Editing a minibinder against a surface-adhesin protein E-like domain-containing protein

Target, from Pseudomonadota (possibly one domain of the protein): MHKIFYLSVFFFLFPSHVFSEWNVIAENEEAKIFVDPGSIRKVDKGVKSIWALKNFKKDNRKINSRQFKLEFDCENDEFRRMIRVSFSGHFSSGLPIKDYFKPEDWRSIDDDELFKALFQKTCKKIN

Starting 65-residue minibinder: NELIEAAAKLVRMHLEALRDIDRNPDRYSPEEIKETLEGRIDSLTRFLRRATGEAKEFPDEEDDD

The site spans target strands carrying W51, K69, V85, F87 and D99, and loops carrying D36, L95 and P96. Binder helix 1 lies across target F87, W51 and D36, helix 2 runs along target L95 to F101, and an acidic tail reaches target R61 and R66. All structures and binding verdicts here come from computation, not experiment.

Each round edits the incumbent, the best design so far. Residues belong to the binder unless marked as the target's.

1. A17Q/E54M/E61F is predicted to bind better and becomes the incumbent. In the loop after helix 2, position 54 trades a salt bridge with target K62 for packing against target L95 and I97. Neither Q17 nor F61 holds a steady contact. Methionine covering a hydrophobic patch is a plausible explanation, though no edit is tested alone.

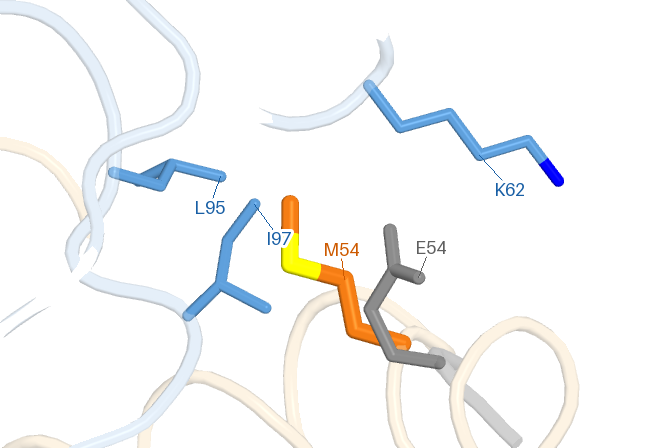
E54M with target K62, L95 and I97, showing the old side chain in gray, the new in orange and target residues in blue. Dashes in these pictures mark polar contacts in a single prediction; the text counts only contacts that most of the models share.

2. D22E/L48V is expected to be a much weaker binder and is dropped. The variant cannot be placed reliably on the target. In the incumbent, D22 on helix 1 hydrogen-bonds to target W51 and pairs with target K69, while L48 on helix 2 rests on target P96. Both contacts may depend on side-chain length.

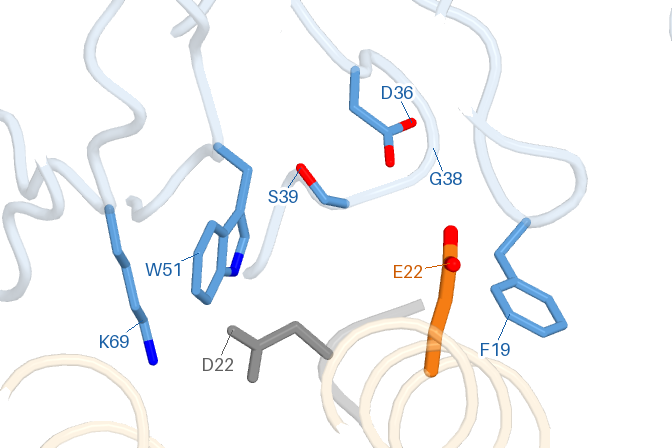
D22E overlaid on the earlier pose, near target D36, W51 and K69.

3. With L48K/E57R, predicted binding is weaker, so the incumbent stays. K48 forms a salt bridge with target D99, but leucine's packing on target P96 goes, as does that of E38 on target F101. R57 finds no lasting partner. The new charge pair may not repay the lost packing.

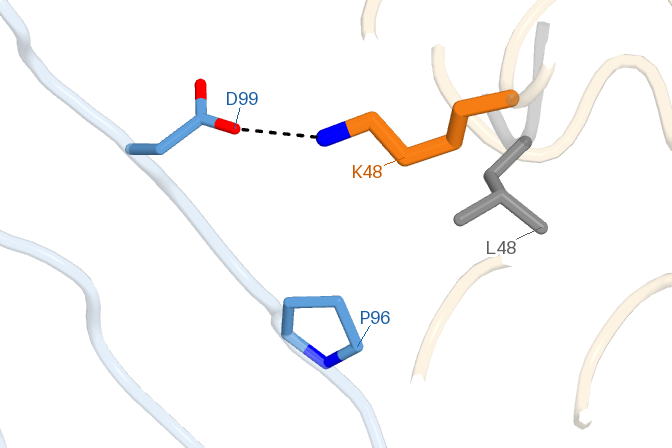
L48K with target P96 and D99, the old binder overlaid on the new pose.

4. I4V/R23Y/F61H/D63A leaves predicted binding about the same and is not kept. Y23 hydrogen-bonds to target D36 in place of a salt bridge, and A63 gives up salt bridges to target R61 and R66. V4 and H61 only graze the target. Those charge pairs seem dispensable, unless gains such as A8 meeting target P96 compensate.

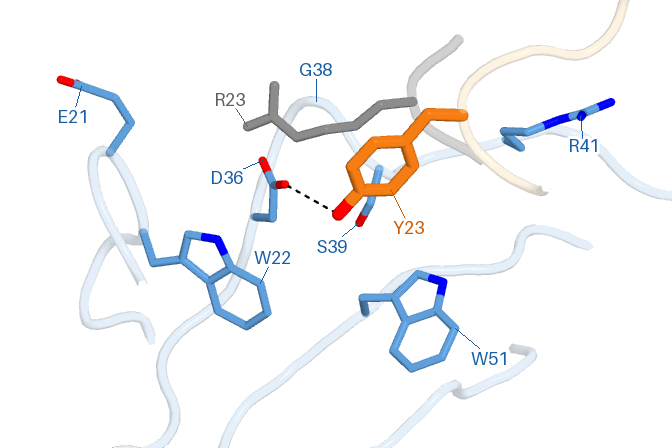
R23Y among target D36, G38, S39 and R41.

5. D20E/T45I is expected to be a stronger binder and is carried forward. On helix 2, I45 keeps threonine's packing against target K98 and D99 and adds target P96, while E20 stays off the interface. Isoleucine probably suits the nonpolar proline ring, although its effect is not isolated.

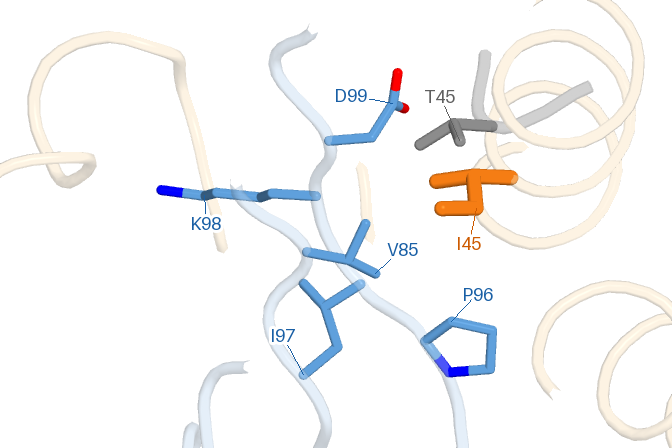
T45I beside target P96, K98 and D99.

6. A8L/L37H is predicted to bind about as well as the incumbent, which stays. L8 on helix 1 reaches target L95 as well as P96, and H37 has no stable contact. R12 gains a hydrogen bond to the backbone of target S92 but leaves target F87, so gains and losses may cancel.

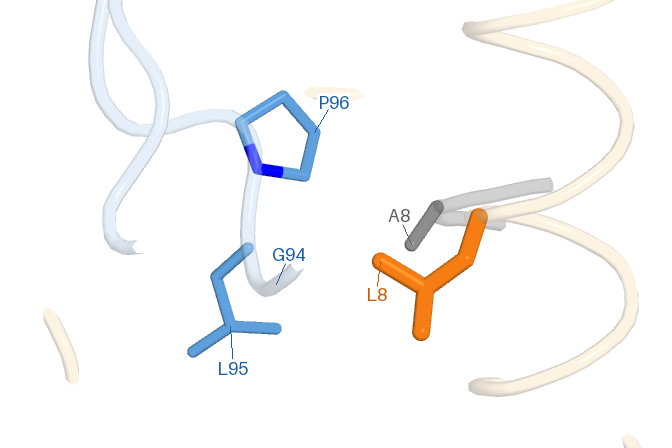
A8L beside target G94, L95 and P96.

7. Predicted binding is far weaker for L15K/R23Q/L37N, which is discarded. No dependable complex emerges. In the incumbent, L15 sits against target W51, V85 and F87, where burying a lysine would probably be costly. Glutamine also cannot keep the salt bridges from R23 to target E21 and D36.

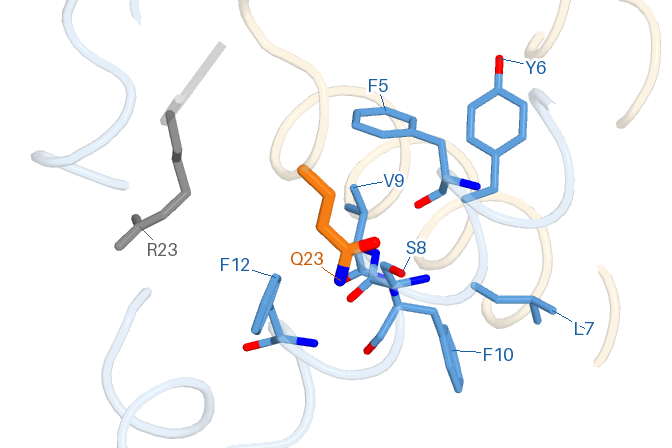
R23Q overlaid on the earlier pose, with target F5, Y6, L7 and F10.

8. L37P/E38S/L48W/E62D is predicted to bind worse and is set aside. W48 spreads over target L95, P96 and I97 and adds a hydrogen bond to the backbone there. S38 still meets target F101, though I45 loses target K98. These contacts do not readily explain the decline; proline at 37 may distort helix 2.

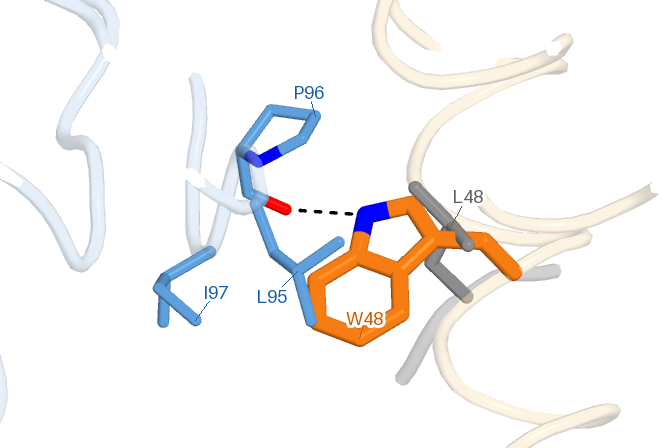
L48W against target L95, P96 and I97.

9. L15F/R23K/E57R is expected to be a weaker binder and is not adopted. F15 gains target Q67 and I83 but leaves target F87, as does R12, and L18 comes off target W51. K23 keeps the salt bridge to target D36 but not to target E21, and the R57 backbone bonds to target K62. The ring at 15 may disturb neighbouring packing.

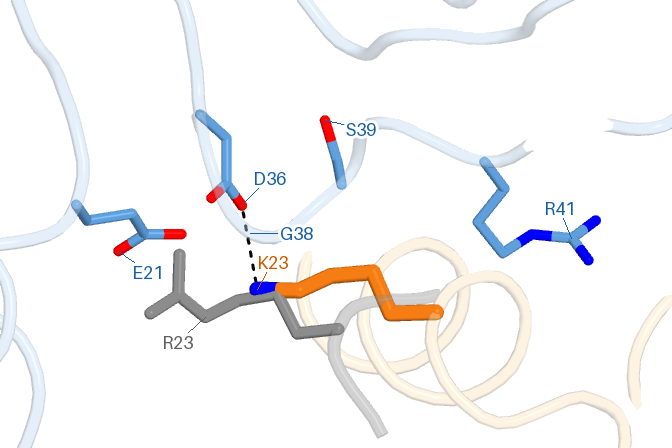
R23K near target E21, D36 and S39.

10. E20V/R23H/D65E leaves predicted binding essentially unchanged, and the incumbent stands. H23 replaces arginine's salt bridges with a hydrogen bond to target D36, suggesting again that a neutral partner can serve. E65 exchanges a salt bridge with target R81 for backbone hydrogen bonds to target K54 and R66, near the like-charged target D112. V20 has no steady partner.

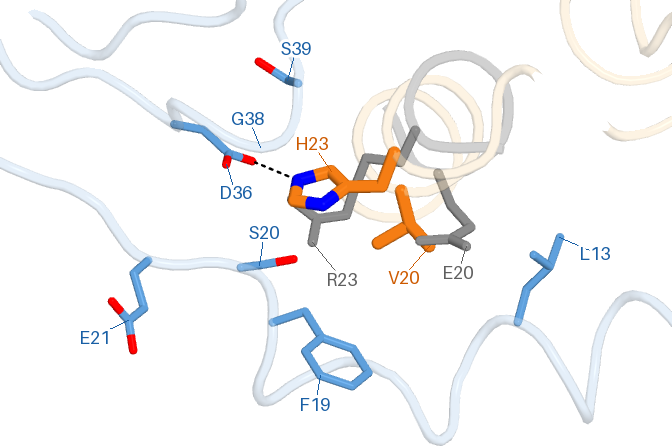
R23H and E20V with target E21, D36, G38 and S39.

11. Predicted binding is stronger with S29N/P30A/D64E, the new incumbent. N29 and A30, around the start of helix 2, make no lasting target contact, and neither does E64 in the tail. Neighbouring D63 now packs against target R66, but the contacts leave the gain largely unexplained.

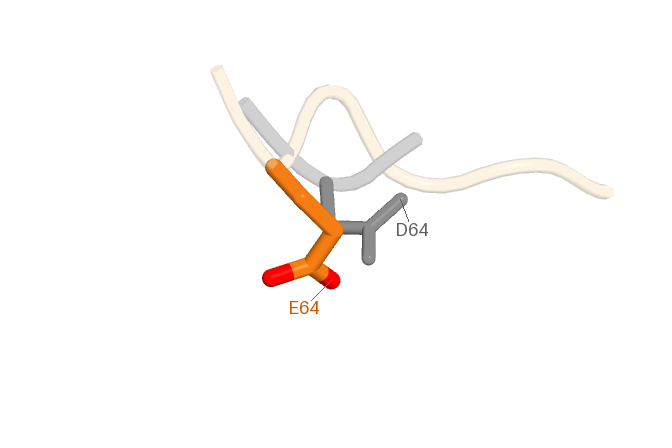
D64E, with no target residue close enough to draw.

12. L18F/R23K/E57I/D65E is predicted to bind better, and all four edits are kept. On helix 1, F18 retains target W51 and extends to target I83 and F101. K23 preserves the salt bridge to target D36, while R19 loses its own and hydrogen-bonds to target Q67. I57 only brushes target K62, and E65 swaps salt bridges for backbone hydrogen bonds. R23K and D65E each appear in earlier rounds without a gain, which points to the wider hydrophobic reach of F18 without proving it.

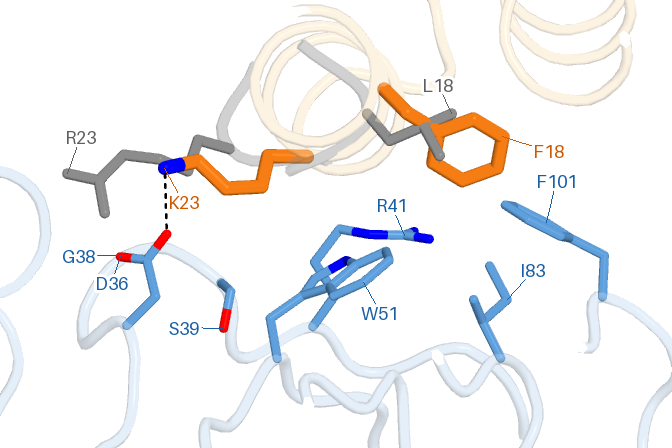
R23K and L18F with target D36, S39, W51, I83 and F101.

13. R12P/M54L/F61E/E65D is expected to be a far weaker binder and is rejected. Its placement is uncertain, leaving only the old contacts to read. R12 lies on target F87 and hydrogen-bonds to the backbone of target G94; proline lacks that reach and may kink helix 1. F61E also removes a ring that by now packs against target I97 and K98.

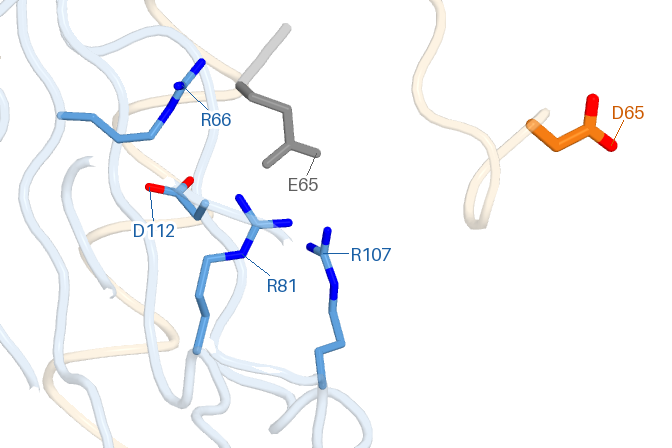
E65D overlaid on the earlier pose, near target R66, R81, R107 and D112.

14. For A8T/R12L/I45Y, predicted binding is much weaker, and the incumbent holds. There is no trustworthy pose. Leucine at 12 cannot donate arginine's hydrogen bond to target G94, and a polar T8 and bulky Y45 may fit poorly around target P96.

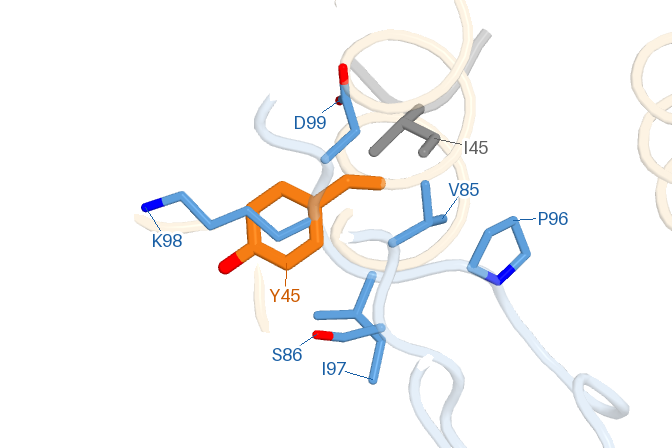
I45Y overlaid on the earlier pose, near target V85, P96, K98 and D99.

15. D22L/E38A/E64M is predicted to bind far worse and is dropped. No clear binding mode is found. Leucine cannot reproduce the polar bonds from D22 to target W51 and K69, and A38 offers target F101 less surface. Since E64 only skims target R66, its replacement seems the least likely cause.

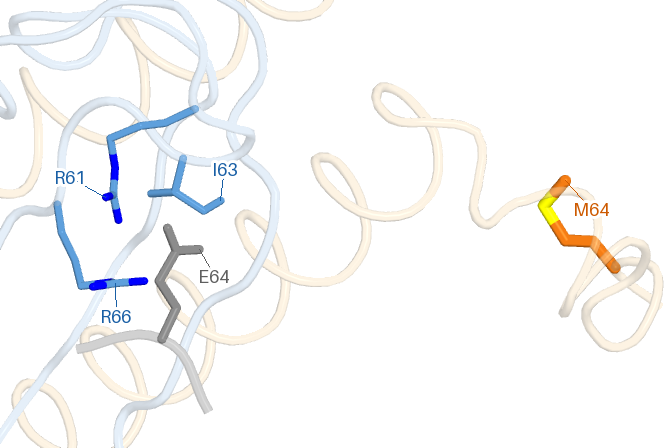
E64M overlaid on the earlier pose, near target R61, I63 and R66.

16. K9I/R19M/I45T is expected to be a much weaker binder and is not retained. The modelled complex is unreliable. K9 has no steady contact to lose, but R19 lies against target W22 and W51 and gives target Q67 a hydrogen bond that methionine cannot donate. Restoring T45 may also cost packing on target P96.

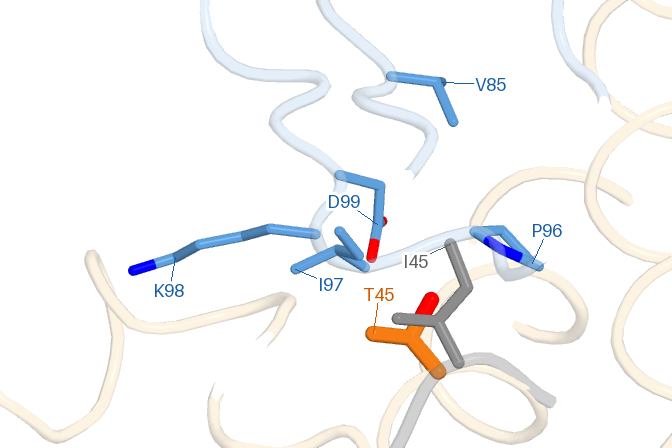
I45T overlaid on the earlier pose, near target P96, K98 and D99.

17. With R12S/E38D/E64D, predicted binding is far weaker, so nothing carries over. The variant has no well-defined position on the target. Every edit shortens a side chain: S12 probably falls short of target F87 and G94, and D38 may miss target F101.

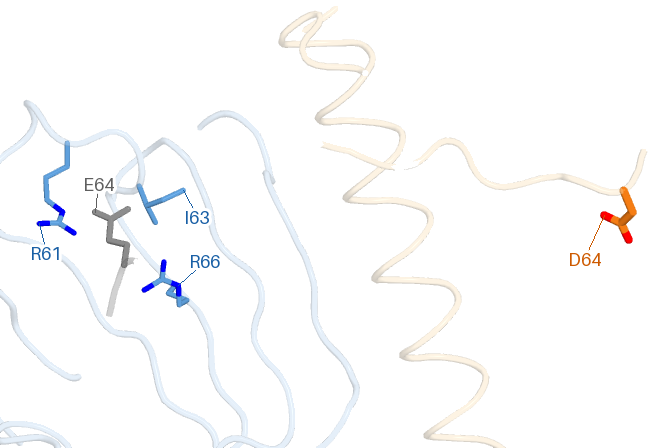
E64D overlaid on the earlier pose, near target R61, I63 and R66.

18. R12A/R19K/E38V/F58Y is predicted to bind much worse, and the incumbent remains. Again the pose is unresolved. A12 and K19 lack the flat guanidinium groups that likely suit the target's aromatic rings. V38 alters a partner of target F101, and Y58 adds a hydroxyl to a ring that had packed on target K62, I63 and I97. Their effects cannot be separated.

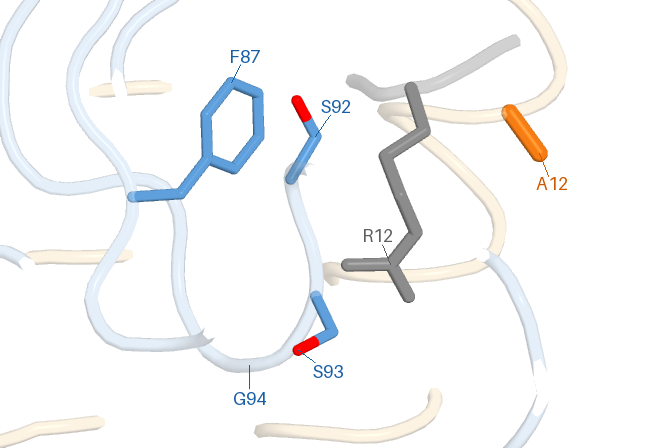
R12A overlaid on the earlier pose, near target F87, S92, S93 and G94.

The best design is the round 12 incumbent, which combines the edits of rounds 1, 5, 11 and 12. It is predicted to bind far better than the start, with a confidently modelled interface.

Final sequence: NELIEAAAKLVRMHLEQFREIDKNPDRYNAEEIKETLEGRIDSLIRFLRRATGMAKIFPDFEDEE

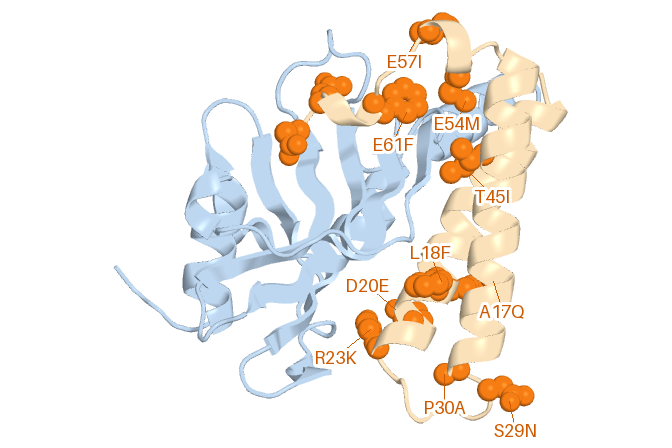
The final complex, with the target in pale blue, the binder in pale orange and side chains that differ from the start as orange spheres.

Because the edits come in groups, the preferences at each position are inferred. On helix 1, the predictions favor a hydrophobic centre, with leucine at 15 and phenylalanine at 18 covering target W51, I83, V85, F87 and F101. Around it they favor arginine at 12 for target F87 and G94, arginine at 19 for target W22, W51 and Q67, and aspartate at 22 for target W51 and K69. Position 23 is more tolerant, accepting several side chains that pair with or hydrogen-bond to target D36.

Along target L95 to D99, the predictions favor nonpolar side chains: I45, L48 and M54, with F58 and F61 in the tail. The tail's individual salt bridges appear to matter less. Predicted binding is weaker in every variant that replaces R12, L15, R19, D22, E38 or L48, so these are best left alone. Prolines within the helices, and charges in place of the leucines at 15 and 48, are likewise disfavored.